# A nanobody against a helical face of isoprenyl transferase

The surface covered by this nanobody (VHH) was a helical face of a Streptomycetaceae isoprenyl transferase, where hydrophobic side chains lay among charged and polar ones. All structures and binding effects described here were inferred by computation, not measured.

Target sequence: MNAGGPRHVGIVLDGNRRWAKERGLSPSDGHRIGFGRIPQVLSWCEESGIPLVTLWMLSTENLRRDPAEVEALMEIITGAVLQLSWAGRWRIRHLGEGDALPPRVAQAVRHAEQASADAPDTLTVNLAIAYGGRREIASAVRRLLGGWAREGVPADEAAKLLTVEDLSRAISGGQPDPDLLIRTSGERRSSGFLLWGGVGAELWFTPTYWPDFTRQHLTQALTHYREAHRR

Starting binder: EVQLVESGGGLVQPGGSLRLSCAASGFTDDDLLESWVRQAPGKGLEWVATISLRYGFIDYVDSVKGRFTISRDNAKKSLYLQMNSLRAEDTAVYYCAKVVLDPDGEIRHYRGQGTLVTVSS

Folding the sequences together gives this model.
Amino acid sequence: MNAGGPRHVGIVLDGNRRWAKERGLSPSDGHRIGFGRIPQVLSWCEESGIPLVTLWMLSTENLRRDPAEVEALMEIITGAVLQLSWAGRWRIRHLGEGDALPPRVAQAVRHAEQASADAPDTLTVNLAIAYGGRREIASAVRRLLGGWAREGVPADEAAKLLTVEDLSRAISGGQPDPDLLIRTSGERRSSGFLLWGGVGAELWFTPTYWPDFTRQHLTQALTHYREAHRR
Amino acid sequence: EVQLVESGGGLVQPGGSLRLSCAASGFTDDDLLESWVRQAPGKGLEWVATISLRYGFIDYVDSVKGRFTISRDNAKKSLYLQMNSLRAEDTAVYYCAKVVLDPDGEIRHYRGQGTLVTVSS
């Protein structure tokens, strides 16, 4: 079904605020509409046979914005997470710093993971919320060192155990590395999205803002991936 | 203490319509989501539709889009499912469900006892 297609697609959901500004709408309106698009795009990904999708919904940098904007965004993200969790349609996992989130948001994220645990494994969705690529790497290193410390391994011996392969497994959690990264709104950079695992990923960019993302855009990205992987 | 009661089920011919209602009582705090789920004979639960006034969305499973409409009466705290163009595969027990934020800040799920819809010649 997914012969020759990507096994793990990452998407940077960019352009909500600019989309809203062009229409005389608030940034909150842009985020609400943009995140409301997620279930439809995931349905297209599932129909295309993609088994794993990672969506960058909130960076750790976004948490340092104006407090009123951050509060509104937290409410909108809570709604999006709950919307995705209730259907039992997809397995939901969280990527990011859960402890950096307000308790309500952290609870919604935990609920989504628990409520979706028995969903069919045709599509798993990682929600990157309070996520940063460098923080992800640092967190993986801390987990490895902490685990070795609990086994009584001295620090100098732990340093000898820390390999690229160990770190890759700690970061991936057994999931395949991303092999296609999509970014909307015209920016041609990763901003640290899936920094470690995405080193070999095919990159596809569109000037389209996220709220305007269509099935044709997804098809174009997948065609680009397949053409790049003929080699 | 808290209670969800469905009504409006019954026997209907293919192509017919039914309107399901769900009355909520004992809920004191913020409704986050309200949904209809169904269970066909011998099968698992299937999500049908969700409305969230708080988060500003309505969503449907693909098999019912264009035929079913979820709505809410905020004054009566009632949830509805208008089902048109009914098909045999819509035969199921229909449950309303609610996700709320309680005063302790915990997210809680509730589901009613269900109402049977039978679509048959």
């Amino acid at each position: 079904m997914n012969a020759g297609g990507p096994r793990h697609v990452g998407i940077v959901l960019d352009g909500n605020r600019r989309w809203a500004k062009e229409r005389g709408l608030s940034p909150s309106d842009g985020h609400r509409i943009g995140f409301g698009r997620i279930p439809q795009v995931l349905s297209w990904c599932e129909e295309s046979g993609i088994p794993l999708v990672t969506l960058w919904m909130l960076s750790t940098e976004n948490l340092r914005r104006d407090p009123a904007e951050v509060e509104a965004l937290m409410e909108i993200i809570t709604g999006a997470v709950l919307q995705l969790s209730w259907a039992g349609r997809w397995r939901i996992r969280h990527l990011g710093e859960g402890d950096a989130l307000p308790p309500r948001v952290a609870q919604a994220v935990r609920h989504a993971e628990q409520a979706s645990a028995d969903a069919p494994d045709t599509l798993t969705v990682n929600l990157a919320i309070a996520y940063g690529g460098r923080r992800e790497i640092a967190s993986a290193v801390r987990r490895l060192l902490g685990g070795w410390a609990r086994e009584g391994v001295p620090a100098d011996e732990a340093a000898k155990l820390l390999t690229v392969e160990d770190l890759s497994r700690a970061i991936s959690g057994g999931q395949p590395d991303p092999d296609l990264l999509i970014r909307t709104s015209g920016e041609r950079r990763s901003s640290g999205f899936l920094l470690w695992g995405g080193v070999g990923a095919e990159l596809w960019f569109t000037p389209t803002y996220w709220p305007d993302f269509t099935r044709q855009h997804l098809t174009q990205a997948l065609t680009h991936y397949r053409e790049a992987h003929r080699r | 203490e808290v209670q969800l009661v469905e009504s409006g089920g019954g026997l209907v011919q293919p192509g017919g319509s039914l309107r399901l209602s769900c009355a909520a009582s004992g809920f004191t705090d913020d409704d986050l989501l309200e949904s209809w789920v169904r269970q066909a004979p011998g099968k698992g639960l299937e999500w049908v539709a969700t409305i969230s006034l708080r988060y500003g969305f309505i969503d449907y499973v693909d098999s019912v889009k264009g035929r079913f409409t979820i709505s809410r009466d905020n004054a009566k705290k009632s949830l509805y499912l208008q089902m048109n163009s009914l098909r045999a595969e819509d035969t199921a027990v229909y449950y309303c469900a609610k996700v709320v934020l309680d005063p302790d800040g915990e997210i809680r799920h509730y589901r009613g006892q269900g109402t049977l819809v039978t679509v048959s010649s």

Residues are numbered sequentially along each chain, not by an antibody convention.

## 1. p.Val99Phe

Binder Val99, in CDR3, made no lasting contact with the target. The prediction was that p.Val99Phe might make the binder less potent than the starting design. No reliable pose emerged, so contacts could not explain the loss; perhaps the ring was hard to accommodate in these surroundings.

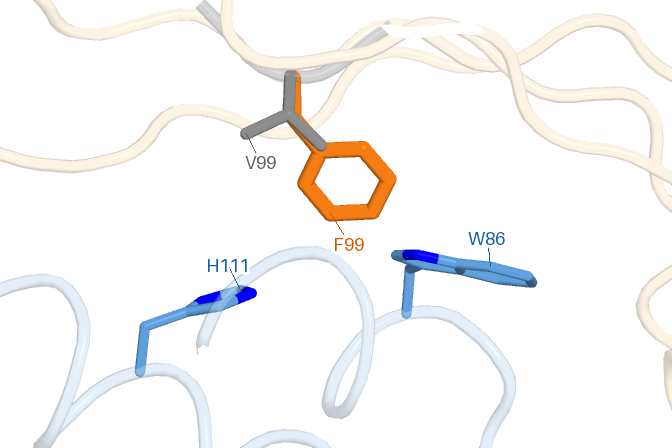
p.Val99Phe on the earlier pose, with the old side chain gray, the new one orange, and target Trp86 and His111 blue. Dashes in these pictures mark polar contacts in a single prediction; some don't hold up in repeat predictions, and the text doesn't count them.

## 2. p.Tyr55Asn/p.Gly105Thr

In CDR2, Tyr55 lay against target Glu75, Thr78, Gly79 and Leu82, while the backbone of CDR3 Gly105 hydrogen-bonded to target Gln107. With both changes introduced, the computed verdict was impairment. The candidate could not be placed with confidence. Either losing the ring or restricting a flexible backbone could have been responsible.

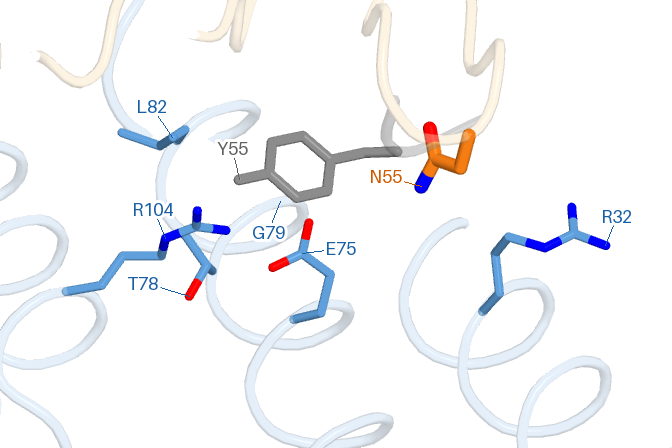
p.Tyr55Asn on the earlier pose, with target Glu75, Thr78, Gly79 and Leu82.

## 3. p.Tyr55Ser

This change put a small hydroxyl side chain in place of the same tyrosine, which reached from target Glu75 to Leu82. Modelled affinity seemed lower than that of the starting design. The binding geometry was uncertain, but plausibly nothing in this candidate made up for the ring's packing.

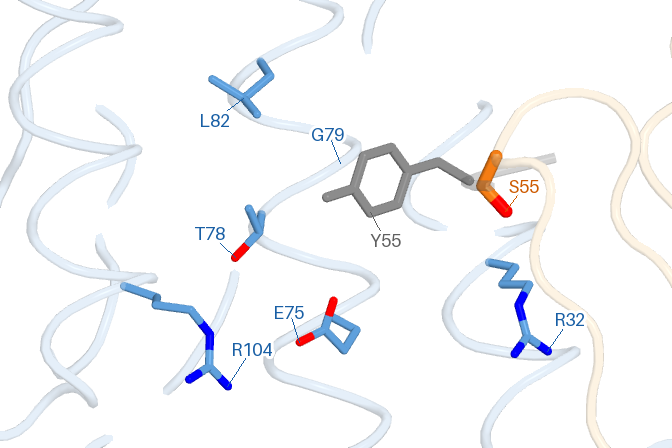
p.Tyr55Ser with target Glu75, Thr78, Gly79 and Leu82.

## 4. p.Leu32Thr

Binder Leu32, in CDR1, rested on target Leu82. Threonine was predicted to render the binder less potent. No dependable pose was found, though a shorter, more polar side chain would probably cover an exposed leucine less well.

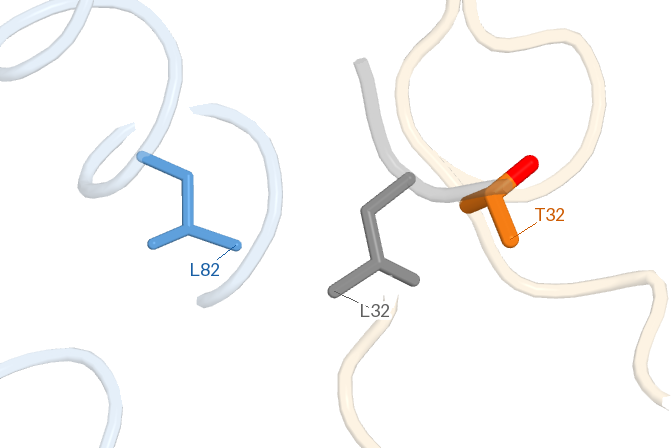
p.Leu32Thr with target Leu82.

## 5. p.Thr50Ile

Thr50, in CDR2, only grazed target Trp86. When isoleucine was introduced, predicted binding was impaired. The model settled on no clear arrangement, leaving open whether the missing hydroxyl or the added bulk mattered.

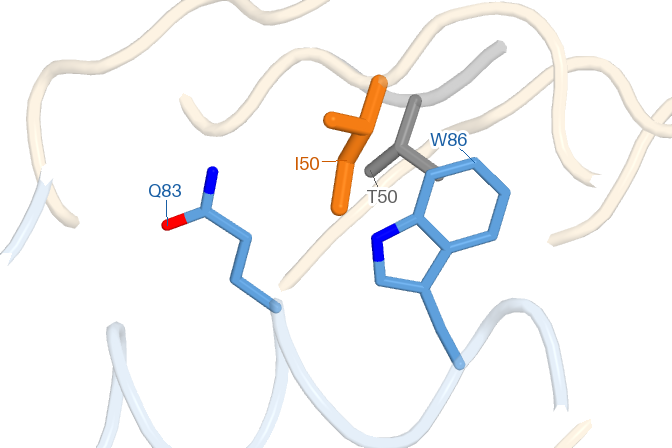
p.Thr50Ile with target Gln83 and Trp86.

## 6. p.Leu32Ile/p.Leu33Ile

Both CDR1 leucines pressed against target Leu82. The double isoleucine candidate's computed affinity appeared lower than the starting design's, and its placement was unresolved. Isoleucine is similarly hydrophobic but branches nearer the backbone, so shape may have mattered at one or both positions.

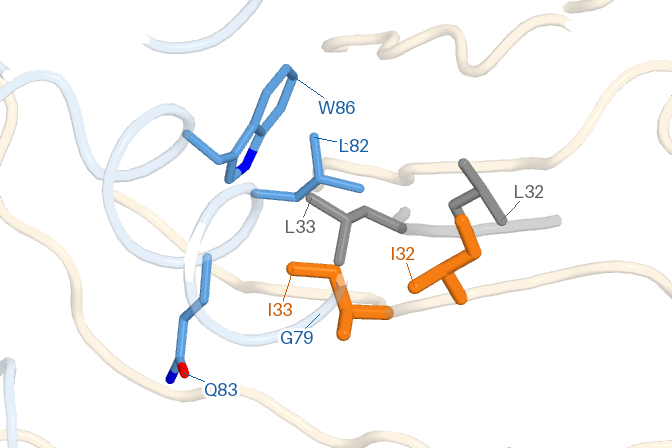
p.Leu32Ile/p.Leu33Ile with target Gly79, Leu82, Gln83 and Trp86.

## 7. p.Phe57Gln/p.Ile107Met

CDR2 Phe57 leaned on target Gln83, and CDR3 Ile107 sat against target Leu82, Gln107 and Ala108. Together, the changes were expected to weaken binding. No trustworthy pose remained. Both replaced a fairly rigid hydrophobic group with a flexible one, and either might have loosened the fit.

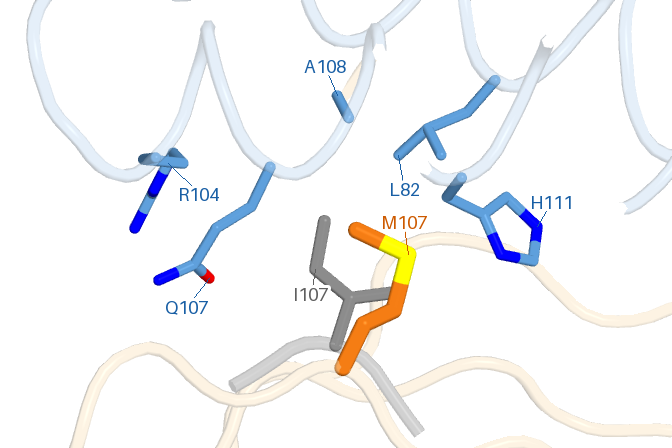
p.Ile107Met on the earlier pose, with target Leu82, Gln107 and Ala108.

## 8. p.Leu33Asn

Here binder Leu33, a partner of target Leu82, was changed alone. With asparagine in place, the modelled verdict was impairment, so the starting sequence remained the best design so far. The new contacts could not be read reliably, but a polar amide probably made a poor partner for leucine.

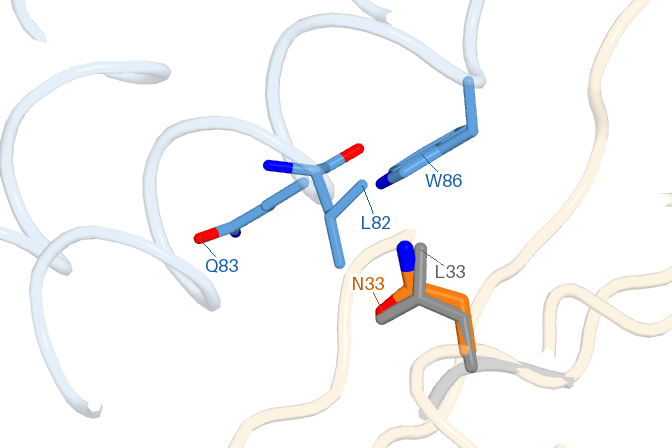
p.Leu33Asn on the earlier pose, with target Leu82, Gln83 and Trp86.

## 9. p.Gly56Leu

Gly56, in CDR2, scarcely reached target Arg32. The leucine candidate's predicted affinity was far higher, and it became the best design so far. Leu56 packed against target Arg32, and neighbouring binder Phe57 gained contact with target Gly79. The added hydrocarbon may have covered the arginine's aliphatic stem and helped seat the loop. This change was carried forward.

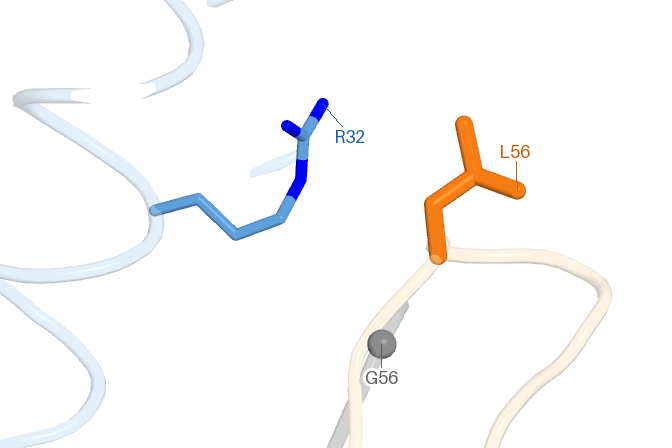
p.Gly56Leu with target Arg32.

## 10. p.Arg54Gln/p.Leu56Trp

In CDR2, Arg54 formed a salt bridge with target Glu75, while Leu56 lay on target Arg32. The pair of changes was predicted to leave the binder less potent than the p.Gly56Leu design. The pose was different, and neither new residue held a steady contact. Tryptophan may have been too bulky, although its effect was not separated from the glutamine's.

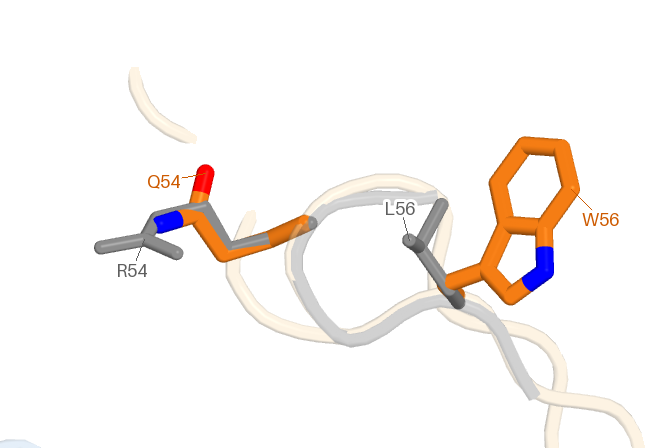
p.Arg54Gln/p.Leu56Trp, with the earlier binder superposed on the candidate's pose.

## 11. p.Tyr55Trp

Binder Tyr55 still covered target Glu75, Thr78, Gly79 and Leu82. On introducing tryptophan, the computed verdict was severe impairment. The pose shifted and the new ring met target Arg32 and Ile33. Binder Leu32 lost target Leu82, and binder Phe57 lost target Gly79. The larger ring apparently found room at the expense of packing elsewhere.

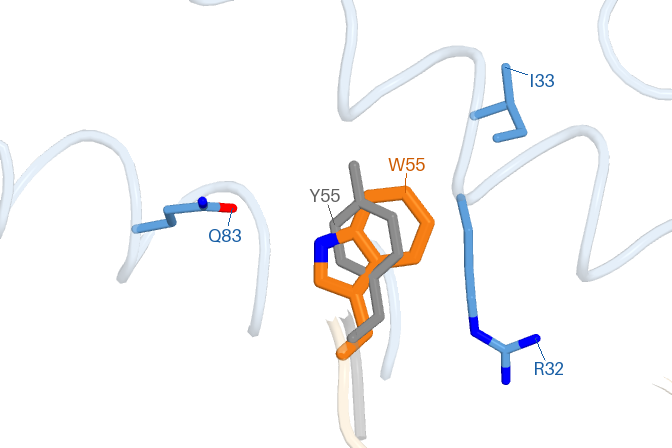
p.Tyr55Trp with target Arg32, Ile33 and Gln83, the earlier binder superposed on the candidate's pose.

## 12. p.Arg54Ile

This change removed the charge through which binder Arg54 paired with target Glu75. Modelled affinity seemed about the same, and p.Gly56Leu remained the best design so far. The binder took a different pose, in which Ile54 had no persistent target contact. The salt bridge may have contributed little overall, or the rearrangement may have offset its loss.

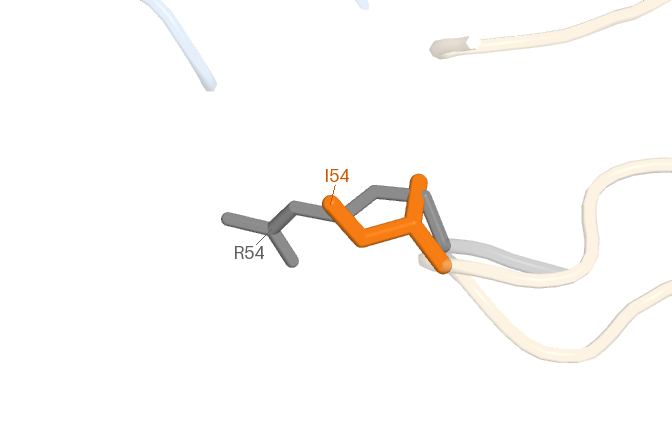
p.Arg54Ile, with the earlier binder superposed on the candidate's pose.

## 13. p.Tyr55Ser/p.Val99Phe

In the best design so far, Tyr55 spanned target Glu75, Thr78, Gly79 and Leu82, and Val99 now touched target Trp86. The two changes were predicted to render the binder far more potent, and both were carried forward.

The pose shifted, with Phe99 packing against target Leu82 and Trp86 while Ser55 merely brushed target Glu75. Binder Leu32 gained contact with target Arg104, binder Leu33 reached target Gly79, and framework Trp47 hydrogen-bonded to target Gln83. The backbone bond from binder Gly105 to target Gln107 was lost.

Each change alone had lowered predicted binding in the starting design. Perhaps shrinking residue 55 let the binder settle where Phe99 could take over the covering of target Leu82. Leu56 was now present too, however, so whether the changes depended on each other, on that leucine, or on both remained unresolved.

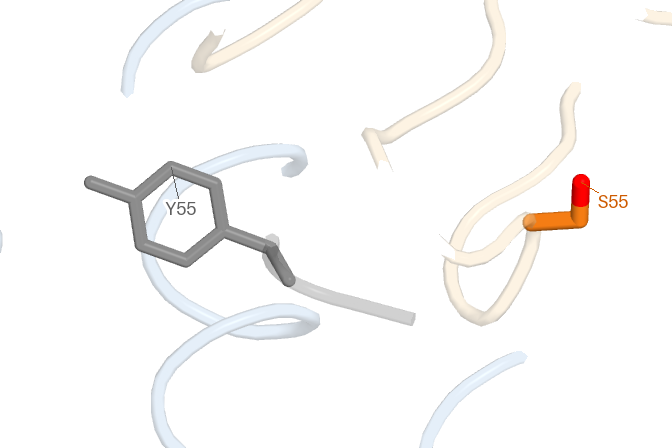
p.Tyr55Ser, with the earlier binder superposed on the candidate's pose.

## 14. p.Arg54Lys/p.Phe57Glu

Binder Arg54 now held target Glu75 through packing, a salt bridge and a backbone hydrogen bond, and Phe57 lay over target Ile76, Gly79 and Ala80. With these changes introduced, predicted binding was greatly impaired, and neither was kept. No convincing pose emerged. Since lysine preserved the charge, placing glutamate against a nonpolar patch seemed the likelier cause, though neither change was tested alone.

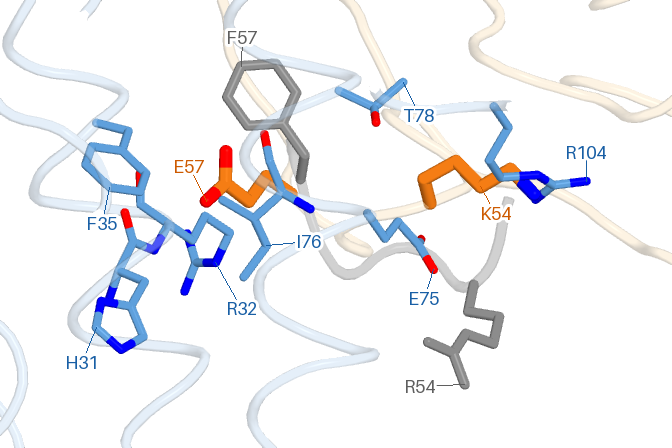
p.Arg54Lys/p.Phe57Glu on the earlier pose, with target Arg32, Glu75, Ile76 and Thr78.

## The best design and what the target favored

The best design overall was candidate 13, which carried p.Tyr55Ser/p.Gly56Leu/p.Val99Phe. It was predicted to bind far better than the start, with a confidently modelled interface.

Final binder: EVQLVESGGGLVQPGGSLRLSCAASGFTDDDLLESWVRQAPGKGLEWVATISLRSLFIDYVDSVKGRFTISRDNAKKSLYLQMNSLRAEDTAVYYCAKFVLDPDGEIRHYRGQGTLVTVSS

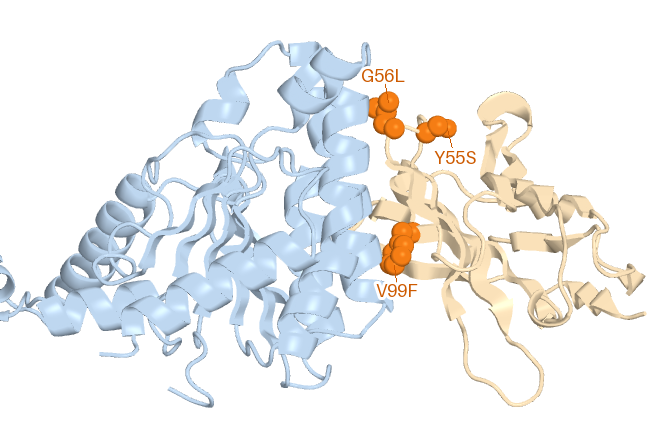
The whole final complex, with the target pale blue, the binder pale orange, and side chains that differ from the start as orange spheres.

The predictions favored hydrophobic coverage of target Leu82 and Trp86. Binder leucines at 32 and 33 covered Leu82, Phe99 bridged both residues, and binder Ser35, Val37, Trp47, Ala97 and His109 surrounded Trp86. Alongside, they favored leucine at binder position 56, which in the final pose met target Ala72, Glu75 and Ile76, and an aromatic ring at 57 over target Ile76, Gly79 and Ala80. In CDR3, aliphatic Leu101 and Ile107 covered the target helix bearing Gln107.

Polar contacts completed the modelled interface. Binder Trp47 and Thr50 hydrogen-bonded to target Gln83, binder Asp30 paired with target Arg104, and binder residues 52 to 54 held target Glu75, although the charge at 54 had appeared dispensable in an earlier design.

The predictions argued against polar replacements for the CDR1 leucines, isoleucine at 50 and tryptophan at 55. Less certainly, because the evidence came from paired changes, they disfavored tryptophan at 56 and polar or acidic residues at 57. Serine at 55 and phenylalanine at 99 were favored only when tried together, in a binder that already carried Leu56.